# Aromatics and Charges on a Carbonic Anhydrase Helix Face: Mutations in a 73-Residue Minibinder

## The problem posed by the site

The target was carbonic anhydrase 2 from a Gammaproteobacteria bacterium, a member of an enzyme family that interconverts carbon dioxide and bicarbonate. The site is mostly helical and chemically mixed. Greasy target residues (Leu166, Leu202, Phe203, Phe211) lie among basic ones (Lys130, Arg161, Lys199) and acidic ones (Asp167, Glu170, Asp200, Glu204). A binder must cover the first group without leaving the charges unanswered.

The starting minibinder met this surface with its second helix, its first strand and its C-terminal end. Every structure and every binding outcome below was computed; nothing was measured.

Target sequence: MKDEIEDIFRNNRSWAEKISLEEPDFFHRLSQIQNPEFLWIGCSDSRVPANQITGLLPGELFVHRNVGNIIQLNDINCMTAVKFAIEELKVANIIICGHYKCSAVKAVLDNSAEGLVKKWLEPLGLLYQKNKLEFADLSPEASHNKLCELNVKAQVNSLCRSNSVLDRWENNQALNIYGLIYDIQDGLLKDLQVSISSKDDLFEFQSTAYF

Starting design: GIEEEMEKFLEEIKKLLKEAAKELSREEFKEFARELLRIFYDKYKDFNIAFNADIYVNEDGEVVYLDLSVRVR

The two are predicted to dock like this:
Amino acid sequence: MKDEIEDIFRNNRSWAEKISLEEPDFFHRLSQIQNPEFLWIGCSDSRVPANQITGLLPGELFVHRNVGNIIQLNDINCMTAVKFAIEELKVANIIICGHYKCSAVKAVLDNSAEGLVKKWLEPLGLLYQKNKLEFADLSPEASHNKLCELNVKAQVNSLCRSNSVLDRWENNQALNIYGLIYDIQDGLLKDLQVSISSKDDLFEFQSTAYF
Amino acid sequence: GIEEEMEKFLEEIKKLLKEAAKELSREEFKEFARELLRIFYDKYKDFNIAFNADIYVNEDGEVVYLDLSVRVR
């Protein structure tokens, strides 16, 4: 146990030294201003590290993570991250990134969540029930993949209903929202083609998303 | 007011969609639904509104889920 934490400190020092050798002023500049172009909302799954997947450095990506990458308008934690990113940091882009083999999605499919986790996953549970006939005759793996993707689409819609997003577009200020899914098996992102950049895009998405 | 007018309009759209689902093919229903929603959107989009549409019709032509809502911001 002590050796494991000491490895963390050793690795941290090596990482900081490597960056400083390549760019001696990096950490000083980083301490002066935070100016990311992206907000990332993704799953807390240990296999899904936002900065590594995107190749972005410290300061370039503002990050929120939760179990199942669920966006609820009454969730003060997620909404604070959204509001701060849009209104204070003025990000131009938001990535909502789900992933295949998501345990939260699996728990909904299996009806195996209990207690606090079950309460947190209620929006995903409702999403599954509304679309249950689309899962008929699918293998367990195909069902899992389908709900992982459907979840991302639902969270894109949920985010776009937030006041911070709608205010940006109402004020004719650019904001692009992307729905992506990460495949743990090959390390690649897939675009789910649900990008929304305006109130008109949102209307088109909402009018076609669940038919 | 205007919000009550919008809600009444959406309730009429819900009635039309439920009847259309019994008569139209899935592809015809999708086009019909989009047209009705576009009429609503075009009429009210200049107001500062939050609009939501969540419609699902199964392969048998049944409306499984129908949530149309609006609020003035």

## Trial 1: isoleucine in place of Leu37, threonine in place of Asn52

This double variant is thought to leave the binder far less able to bind the target. Leu37, on helix 2, had packed against the target's Phe203 and Ser207, and Asn52, on strand 1, against Arg161. The model gave no trustworthy arrangement for the variant, so its new contacts are unknown. Isoleucine is as greasy as leucine but shaped differently, and may fit Phe203 less well. The pair does not show which mutation mattered.

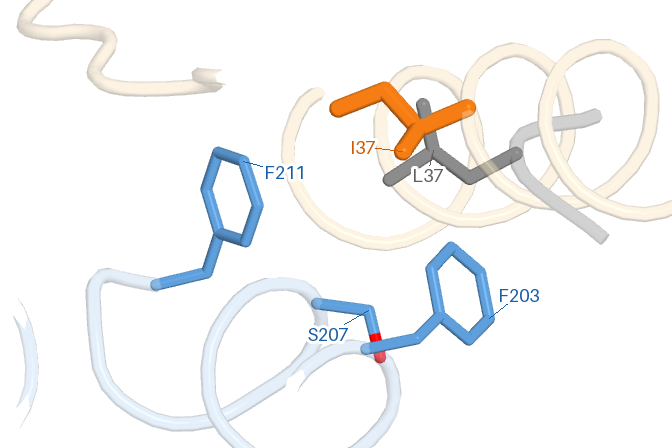
Isoleucine in place of Leu37, with the old side chain gray, the new one orange, and the target's Phe203, Ser207 and Phe211 blue. The close-ups each come from a single predicted structure, whose polar contacts are dashed; the discussion ignores those that don't recur across predictions.

## Trial 2: leucine in place of Arg34, glutamine in place of Asn48

For binding to the target, this pair was predicted to be severely harmful. In the starting design, still the best so far, Arg34 on helix 2 packed on the target's Thr208, and Asn48 in a loop packed on Glu170. The variant's pose was too uncertain to read. Leucine cannot carry arginine's charge, a possible reason for the loss, though Asn48 changed too.

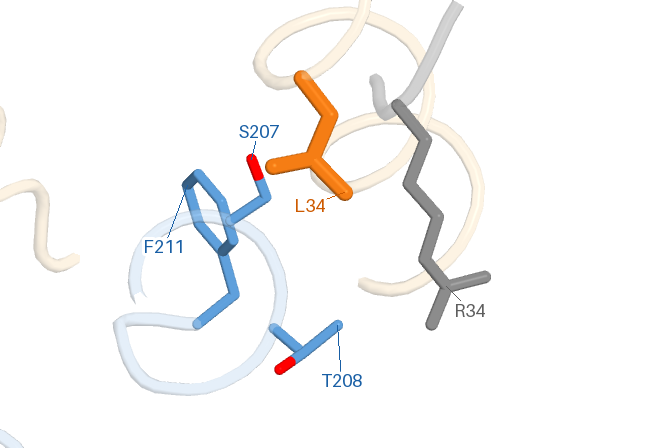
Leucine in place of Arg34, near the target's Ser207, Thr208 and Phe211.

## Trial 3: lysine in place of Ala53, leucine in place of Asp54

According to the prediction, this variant binds the target far worse than the best design so far. Both positions are on strand 1. Ala53 had made only slight contact with the target's Gln206 and Tyr210, while Asp54 had formed a salt bridge with Lys130. No reliable pose emerged. Leucine has no charge to offer Lys130, so losing that salt bridge probably hurt, but the new lysine may share the blame.

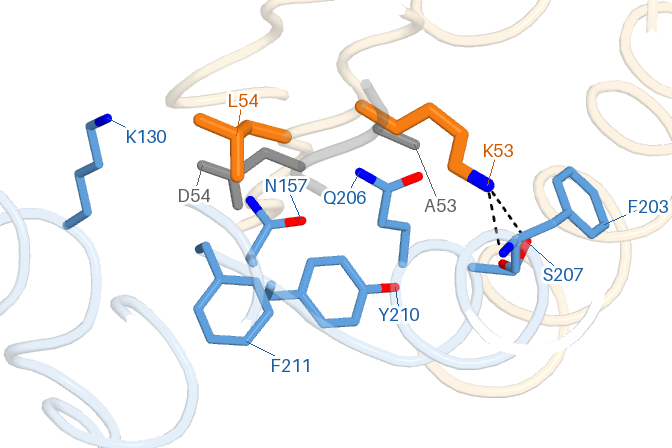
Lysine in place of Ala53 and leucine in place of Asp54, with target residues including Lys130, Gln206 and Tyr210.

## Trial 4: histidine in place of Arg34, methionine in place of Tyr41, glutamine in place of Tyr65

The triple variant is thought to leave this binder far less able to bind the target. On helix 2, Tyr41 had hydrogen-bonded to the backbone of the target's Lys199 and to Asp200, while packing on Asp200 and Phe203. Arg34 had packed on Thr208, and Tyr65, on strand 2, on Lys130. The new contacts could not be resolved. Methionine lacks tyrosine's hydroxyl, which may explain part of the loss.

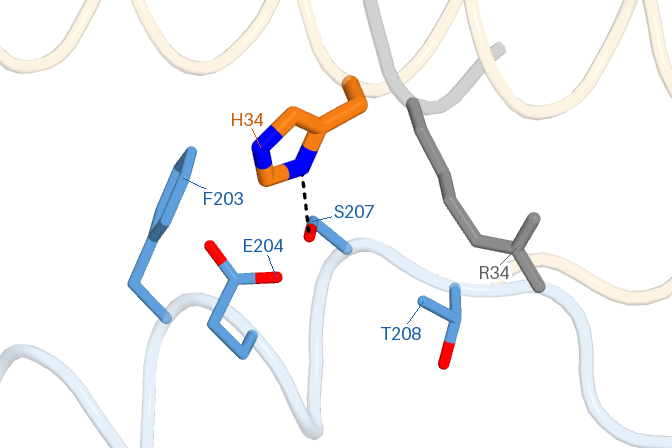
Histidine in place of Arg34, near the target's Phe203, Glu204, Ser207 and Thr208.

## Trial 5: phenylalanine in place of Tyr41, tyrosine in place of Phe47

For binding to the target, this pair was again predicted to be severely harmful. Phenylalanine keeps the ring of Tyr41 but drops the hydroxyl, and with it the means to hydrogen-bond to Lys199 and Asp200. That is a plausible cause, not an isolated one, because loop residue Phe47, which had lightly touched Lys199, also changed. The predicted pose was again unreliable.

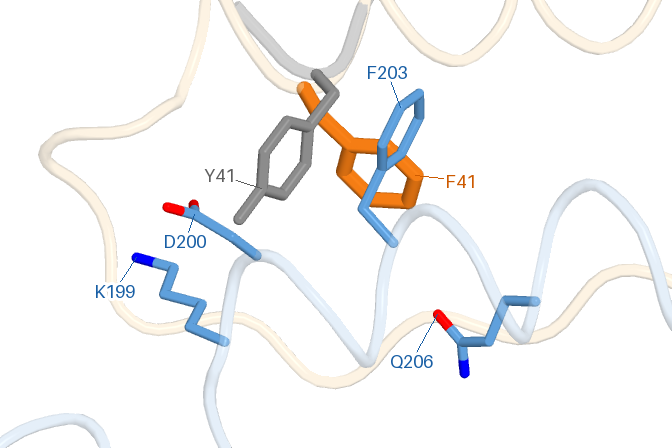
Phenylalanine in place of Tyr41, near the target's Lys199, Asp200, Phe203 and Gln206.

## Trial 6: phenylalanine in place of both Asn52 and Ala53

According to the prediction, this variant binds the target better than the best design so far, and it was carried forward. Phe52 packed on the target's Leu202 as well as Arg161. Phe53 turned a slight contact into packing on Phe203, Gln206 and Ser207. Elsewhere, the backbone of Ile49 gained a hydrogen bond to Lys199, and Arg34 shifted its packing from Thr208 to Phe211. Two large aromatic side chains probably cover more of the greasy surface, though their separate shares are unknown.

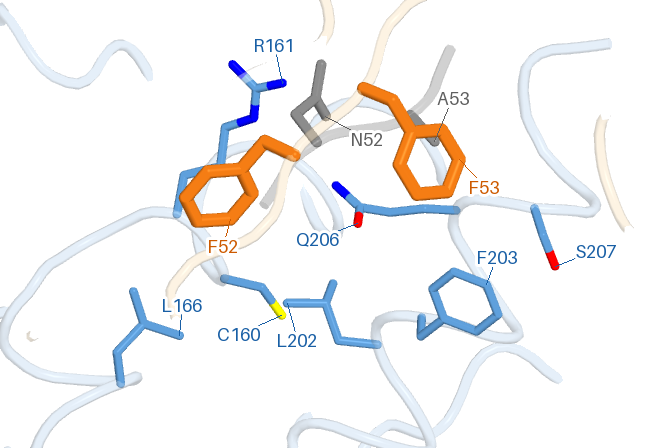
Phenylalanine in place of Asn52 and Ala53, with target residues including Arg161, Leu202, Phe203 and Gln206.

## Trial 7: arginine in place of Lys30, leucine in place of Val57

This variant is thought to leave the binder better able to bind the target, and it became the best design so far. The contacts do not explain why. Lys30, on helix 2, had packed on the target's Phe211, whereas Arg30 only brushed Phe211 and Glu134. Position 57, on strand 1, had no steady contact with the target before or after. The positive charge at position 30 was at least preserved.

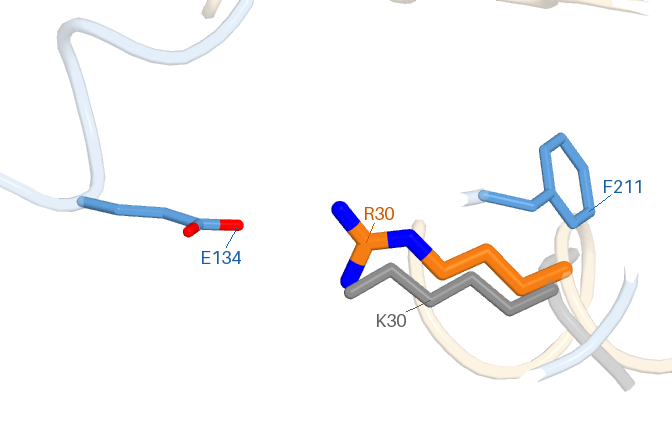
Arginine in place of Lys30, near the target's Glu134 and Phe211.

## Trial 8: glutamine in place of Arg30, methionine in place of Ala33, glycine in place of Ile49

For binding to the target, this trio was predicted to be severely harmful. Gln30 gained a hydrogen bond to the backbone of the target's Ser207, and Gly49 kept its own backbone's bond to Lys199. But Met33 lost the packing that Ala33 had made on Phe211, and Tyr41 lost its bond to the Lys199 backbone. Methionine may simply be too bulky for a spot that suited alanine; the combination leaves this open.

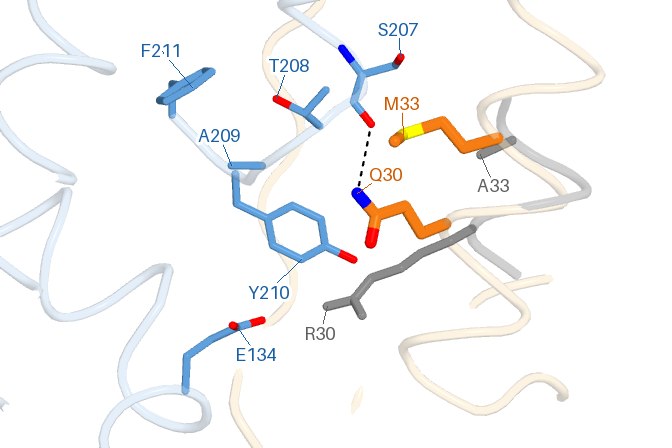
Glutamine in place of Arg30 and methionine in place of Ala33, with target residues including Glu134, Ser207 and Phe211.

## Trial 9: isoleucine in place of Tyr41, histidine in place of Lys45, tyrosine in place of Phe52

According to the prediction, this variant binds the target far worse than the best design so far. Tyr41 had kept its hydrogen bonds to the target's Lys199 backbone and Asp200; isoleucine cannot make them, a likely contributor. Lys45, in a loop, had only grazed Asp200. Phe52 had packed on Arg161 and Leu202, and tyrosine would bring a polar hydroxyl there. No dependable pose showed what replaced these contacts.

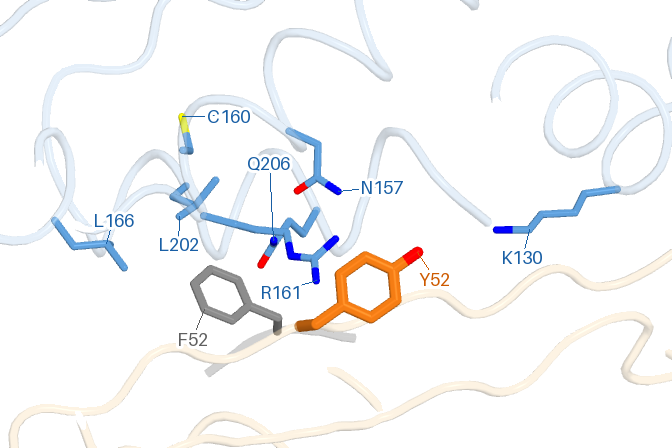
Tyrosine in place of Phe52, with target residues including Arg161, Leu166, Leu202 and Gln206.

## Trial 10: tyrosine in place of Arg34, serine in place of Phe52, glutamate in place of Arg73

The triple variant is thought to leave this binder far less able to bind the target. Near the C-terminus, Arg73 had formed salt bridges with the target's Asp167 and Glu170; Glu73 instead placed a negative charge close to Asp167. That repulsion is a plausible cause. Ser52 exchanged packing on Arg161 and Leu202 for a hydrogen bond to Arg161. Tyr34 gained packing and a hydrogen bond to Glu204, evidently not enough to compensate.

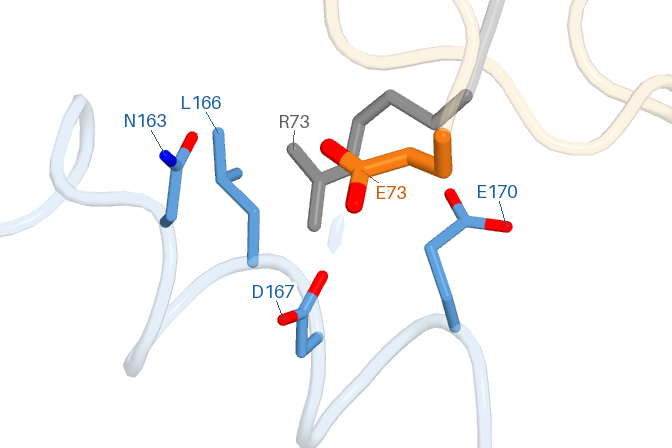
Glutamate in place of Arg73, near the target's Asn163, Leu166, Asp167 and Glu170.

## Trial 11: phenylalanine in place of Arg26, isoleucine in place of Arg73

For binding to the target, this pair was predicted to be severely harmful. Ile73 kept packing on the target's Leu166 but lost the hydrogen bond to Asn163 and both salt bridges. An uncharged side chain cannot answer Asp167 and Glu170, which probably mattered. Phe26, on helix 2, lost only a faint contact with Leu133, though its contribution was not separated.

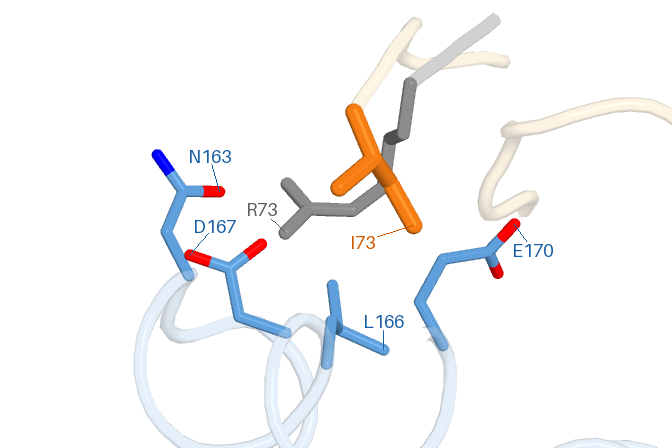
Isoleucine in place of Arg73, near the target's Asn163, Leu166, Asp167 and Glu170.

## Trial 12: serine in place of Arg26, valine in place of Arg30, proline in place of Asp67

According to the prediction, this variant binds the target far worse than the best design so far. Asp67, on strand 2, had formed a salt bridge with the target's Arg161, which uncharged proline cannot replace. Arg26 and Arg30 had touched the target only lightly. The lost salt bridge is one candidate cause, but without a credible pose the three mutations cannot be ranked.

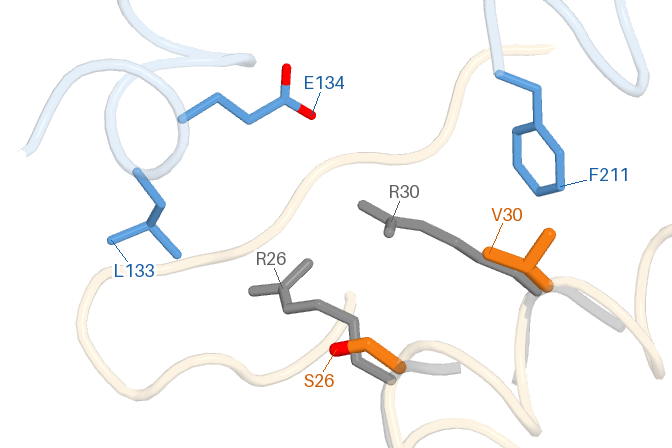
Valine in place of Arg30 and serine in place of Arg26, laid onto the earlier design's pose, near the target's Leu133, Glu134 and Phe211.

## Trial 13: valine in place of Arg30, phenylalanine in place of Arg38, glycine in place of Phe53

The triple variant is thought to leave this binder far less able to bind the target. Phe53 had packed on the target's Phe203, Gln206 and Ser207; glycine has no side chain with which to do so. Arg38, on helix 2, had packed on Phe203 and formed a salt bridge with Glu204, which phenylalanine cannot form. Either loss could be costly, and the model offered no secure pose to separate them.

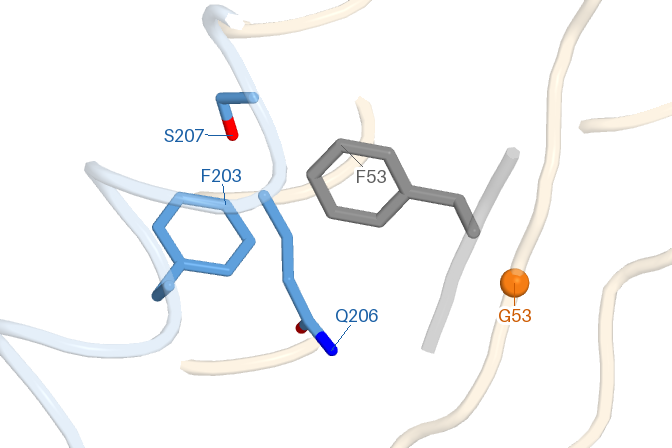
Glycine in place of Phe53, near the target's Phe203, Gln206 and Ser207.

## Trial 14: lysine in place of Arg30, asparagine in place of Phe47, isoleucine in place of Val63

For binding to the target, this trio was predicted to be beneficial, and it was carried forward. The contacts again give no clear reason. Lys30 only grazed the target's Phe211, and positions 47 and 63, both in loops, had no steady contact before or after. Ala50 gained packing on Leu166, while Asn48 lost its contacts with Glu170 and Lys199.

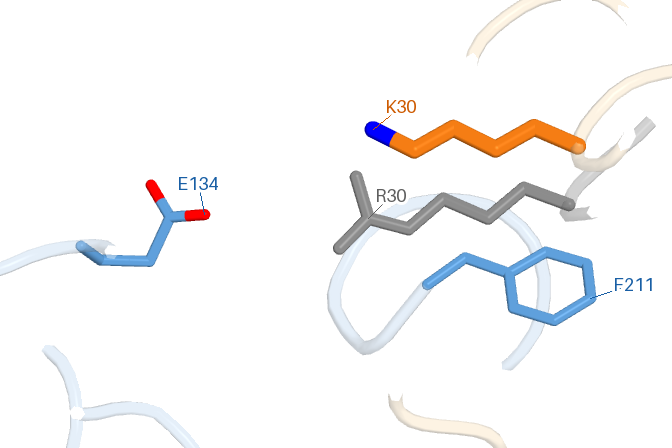
Lysine in place of Arg30, near the target's Glu134 and Phe211.

## Trial 15: glutamate in place of Leu16, leucine in place of Val72

According to the prediction, this variant binds the target about as well as the best design so far, which was kept. Position 16, on helix 1, and position 72, on strand 2, had no steady contact with the target in either version, which probably explains the small effect. Asn48 regained its contacts with Glu170 and Lys199, without a clear predicted benefit.

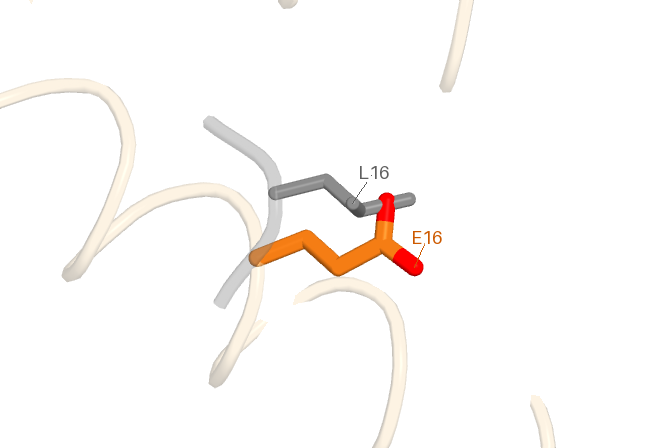
Glutamate in place of Leu16, with no target residue close enough to be drawn.

## Trial 16: arginine in place of Leu37, glutamine in place of Arg38

This variant is thought to leave the binder far less able to bind the target. Arg37 kept packing on the target's Phe203 and added hydrogen bonds to its backbone, to Gln206 and to Ser207. Yet Gln38 lost the salt bridge with Glu204, Arg34 its bond to the Ser207 backbone, and Tyr41 its bond to the Lys199 backbone. The new polar contacts probably did not repay those losses.

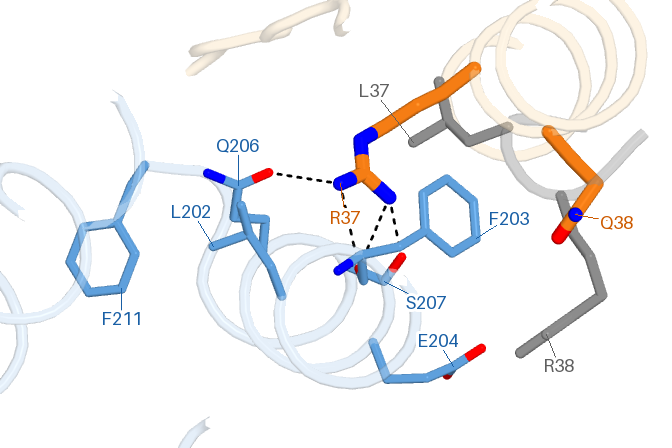
Arginine in place of Leu37 and glutamine in place of Arg38, with target residues including Phe203, Glu204, Gln206 and Ser207.

## Trial 17: glutamate in place of Lys8, tyrosine in place of Phe9, aspartate in place of Ala50

For binding to the target, this trio was predicted to be harmful, though less drastically than many others. Asp50, on strand 1, kept packing on the target's Leu166 and gained a salt bridge with Lys199. Meanwhile Arg73 lost its salt bridge with Glu170 and came near Lys199, a like charge, and Phe52 lost Leu202. One new salt bridge may not offset this. Positions 8 and 9, on helix 1, had no steady contact with the target.

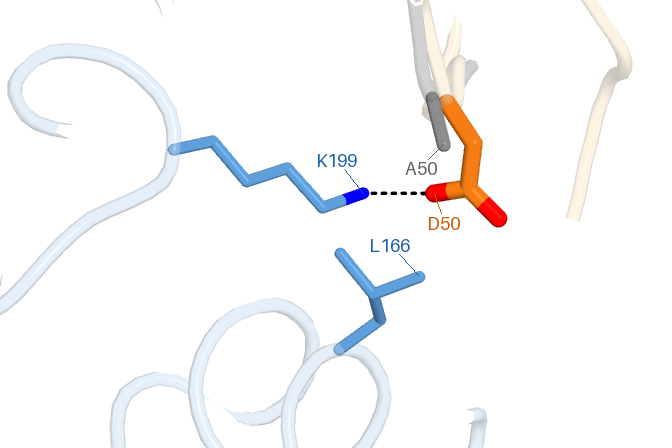
Aspartate in place of Ala50, near the target's Leu166 and Lys199.

## The best design overall

The variant from Trial 14 remained the best, and was predicted to bind far better than the starting design. It carries Asn47, Phe52, Phe53, Leu57 and Ile63; position 30 is lysine again, as at the start.

Final design: GIEEEMEKFLEEIKKLLKEAAKELSREEFKEFARELLRIFYDKYKDNNIAFFFDIYLNEDGEIVYLDLSVRVR

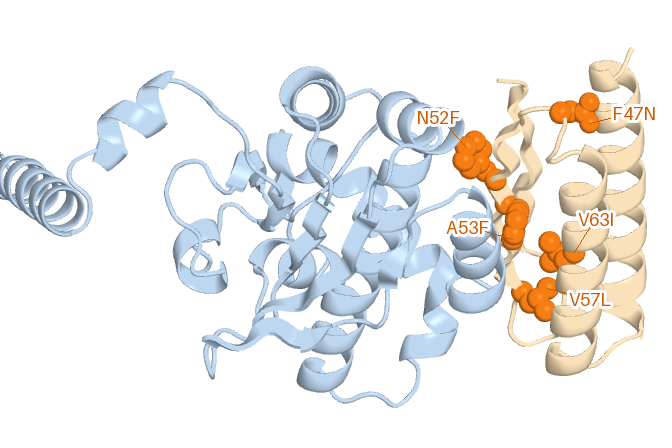
The whole final complex, with the target pale blue, the binder pale orange, and the side chains that differ from the start shown as orange spheres.

## What this target wants from a binder

The predictions favor large, greasy aromatics at binder positions 52 and 53, facing the target's Leu202 and Phe203. Phenylalanine at both came with a gain, while threonine, tyrosine or serine at 52, and lysine or glycine at 53, appeared only in much weaker variants.

They also favor keeping Tyr41, whose hydroxyl reaches Lys199 and Asp200, and Leu37 against Phe203. Arginine seems best kept at 34, at 38 to pair with Glu204, and at 73 to pair with Asp167 and Glu170. Every replacement tried at these positions came with a large predicted loss. Position 30 tolerated lysine or arginine, but glutamine and valine appeared only in failing combinations.

What to avoid, on this evidence, is stripping or reversing charge opposite the target's charged residues, or trading established contacts for new polar ones. Small Ala33 and Ala50 also seem worth keeping. Because mutations always came in groups, each of these lessons is a leaning, not an isolated effect.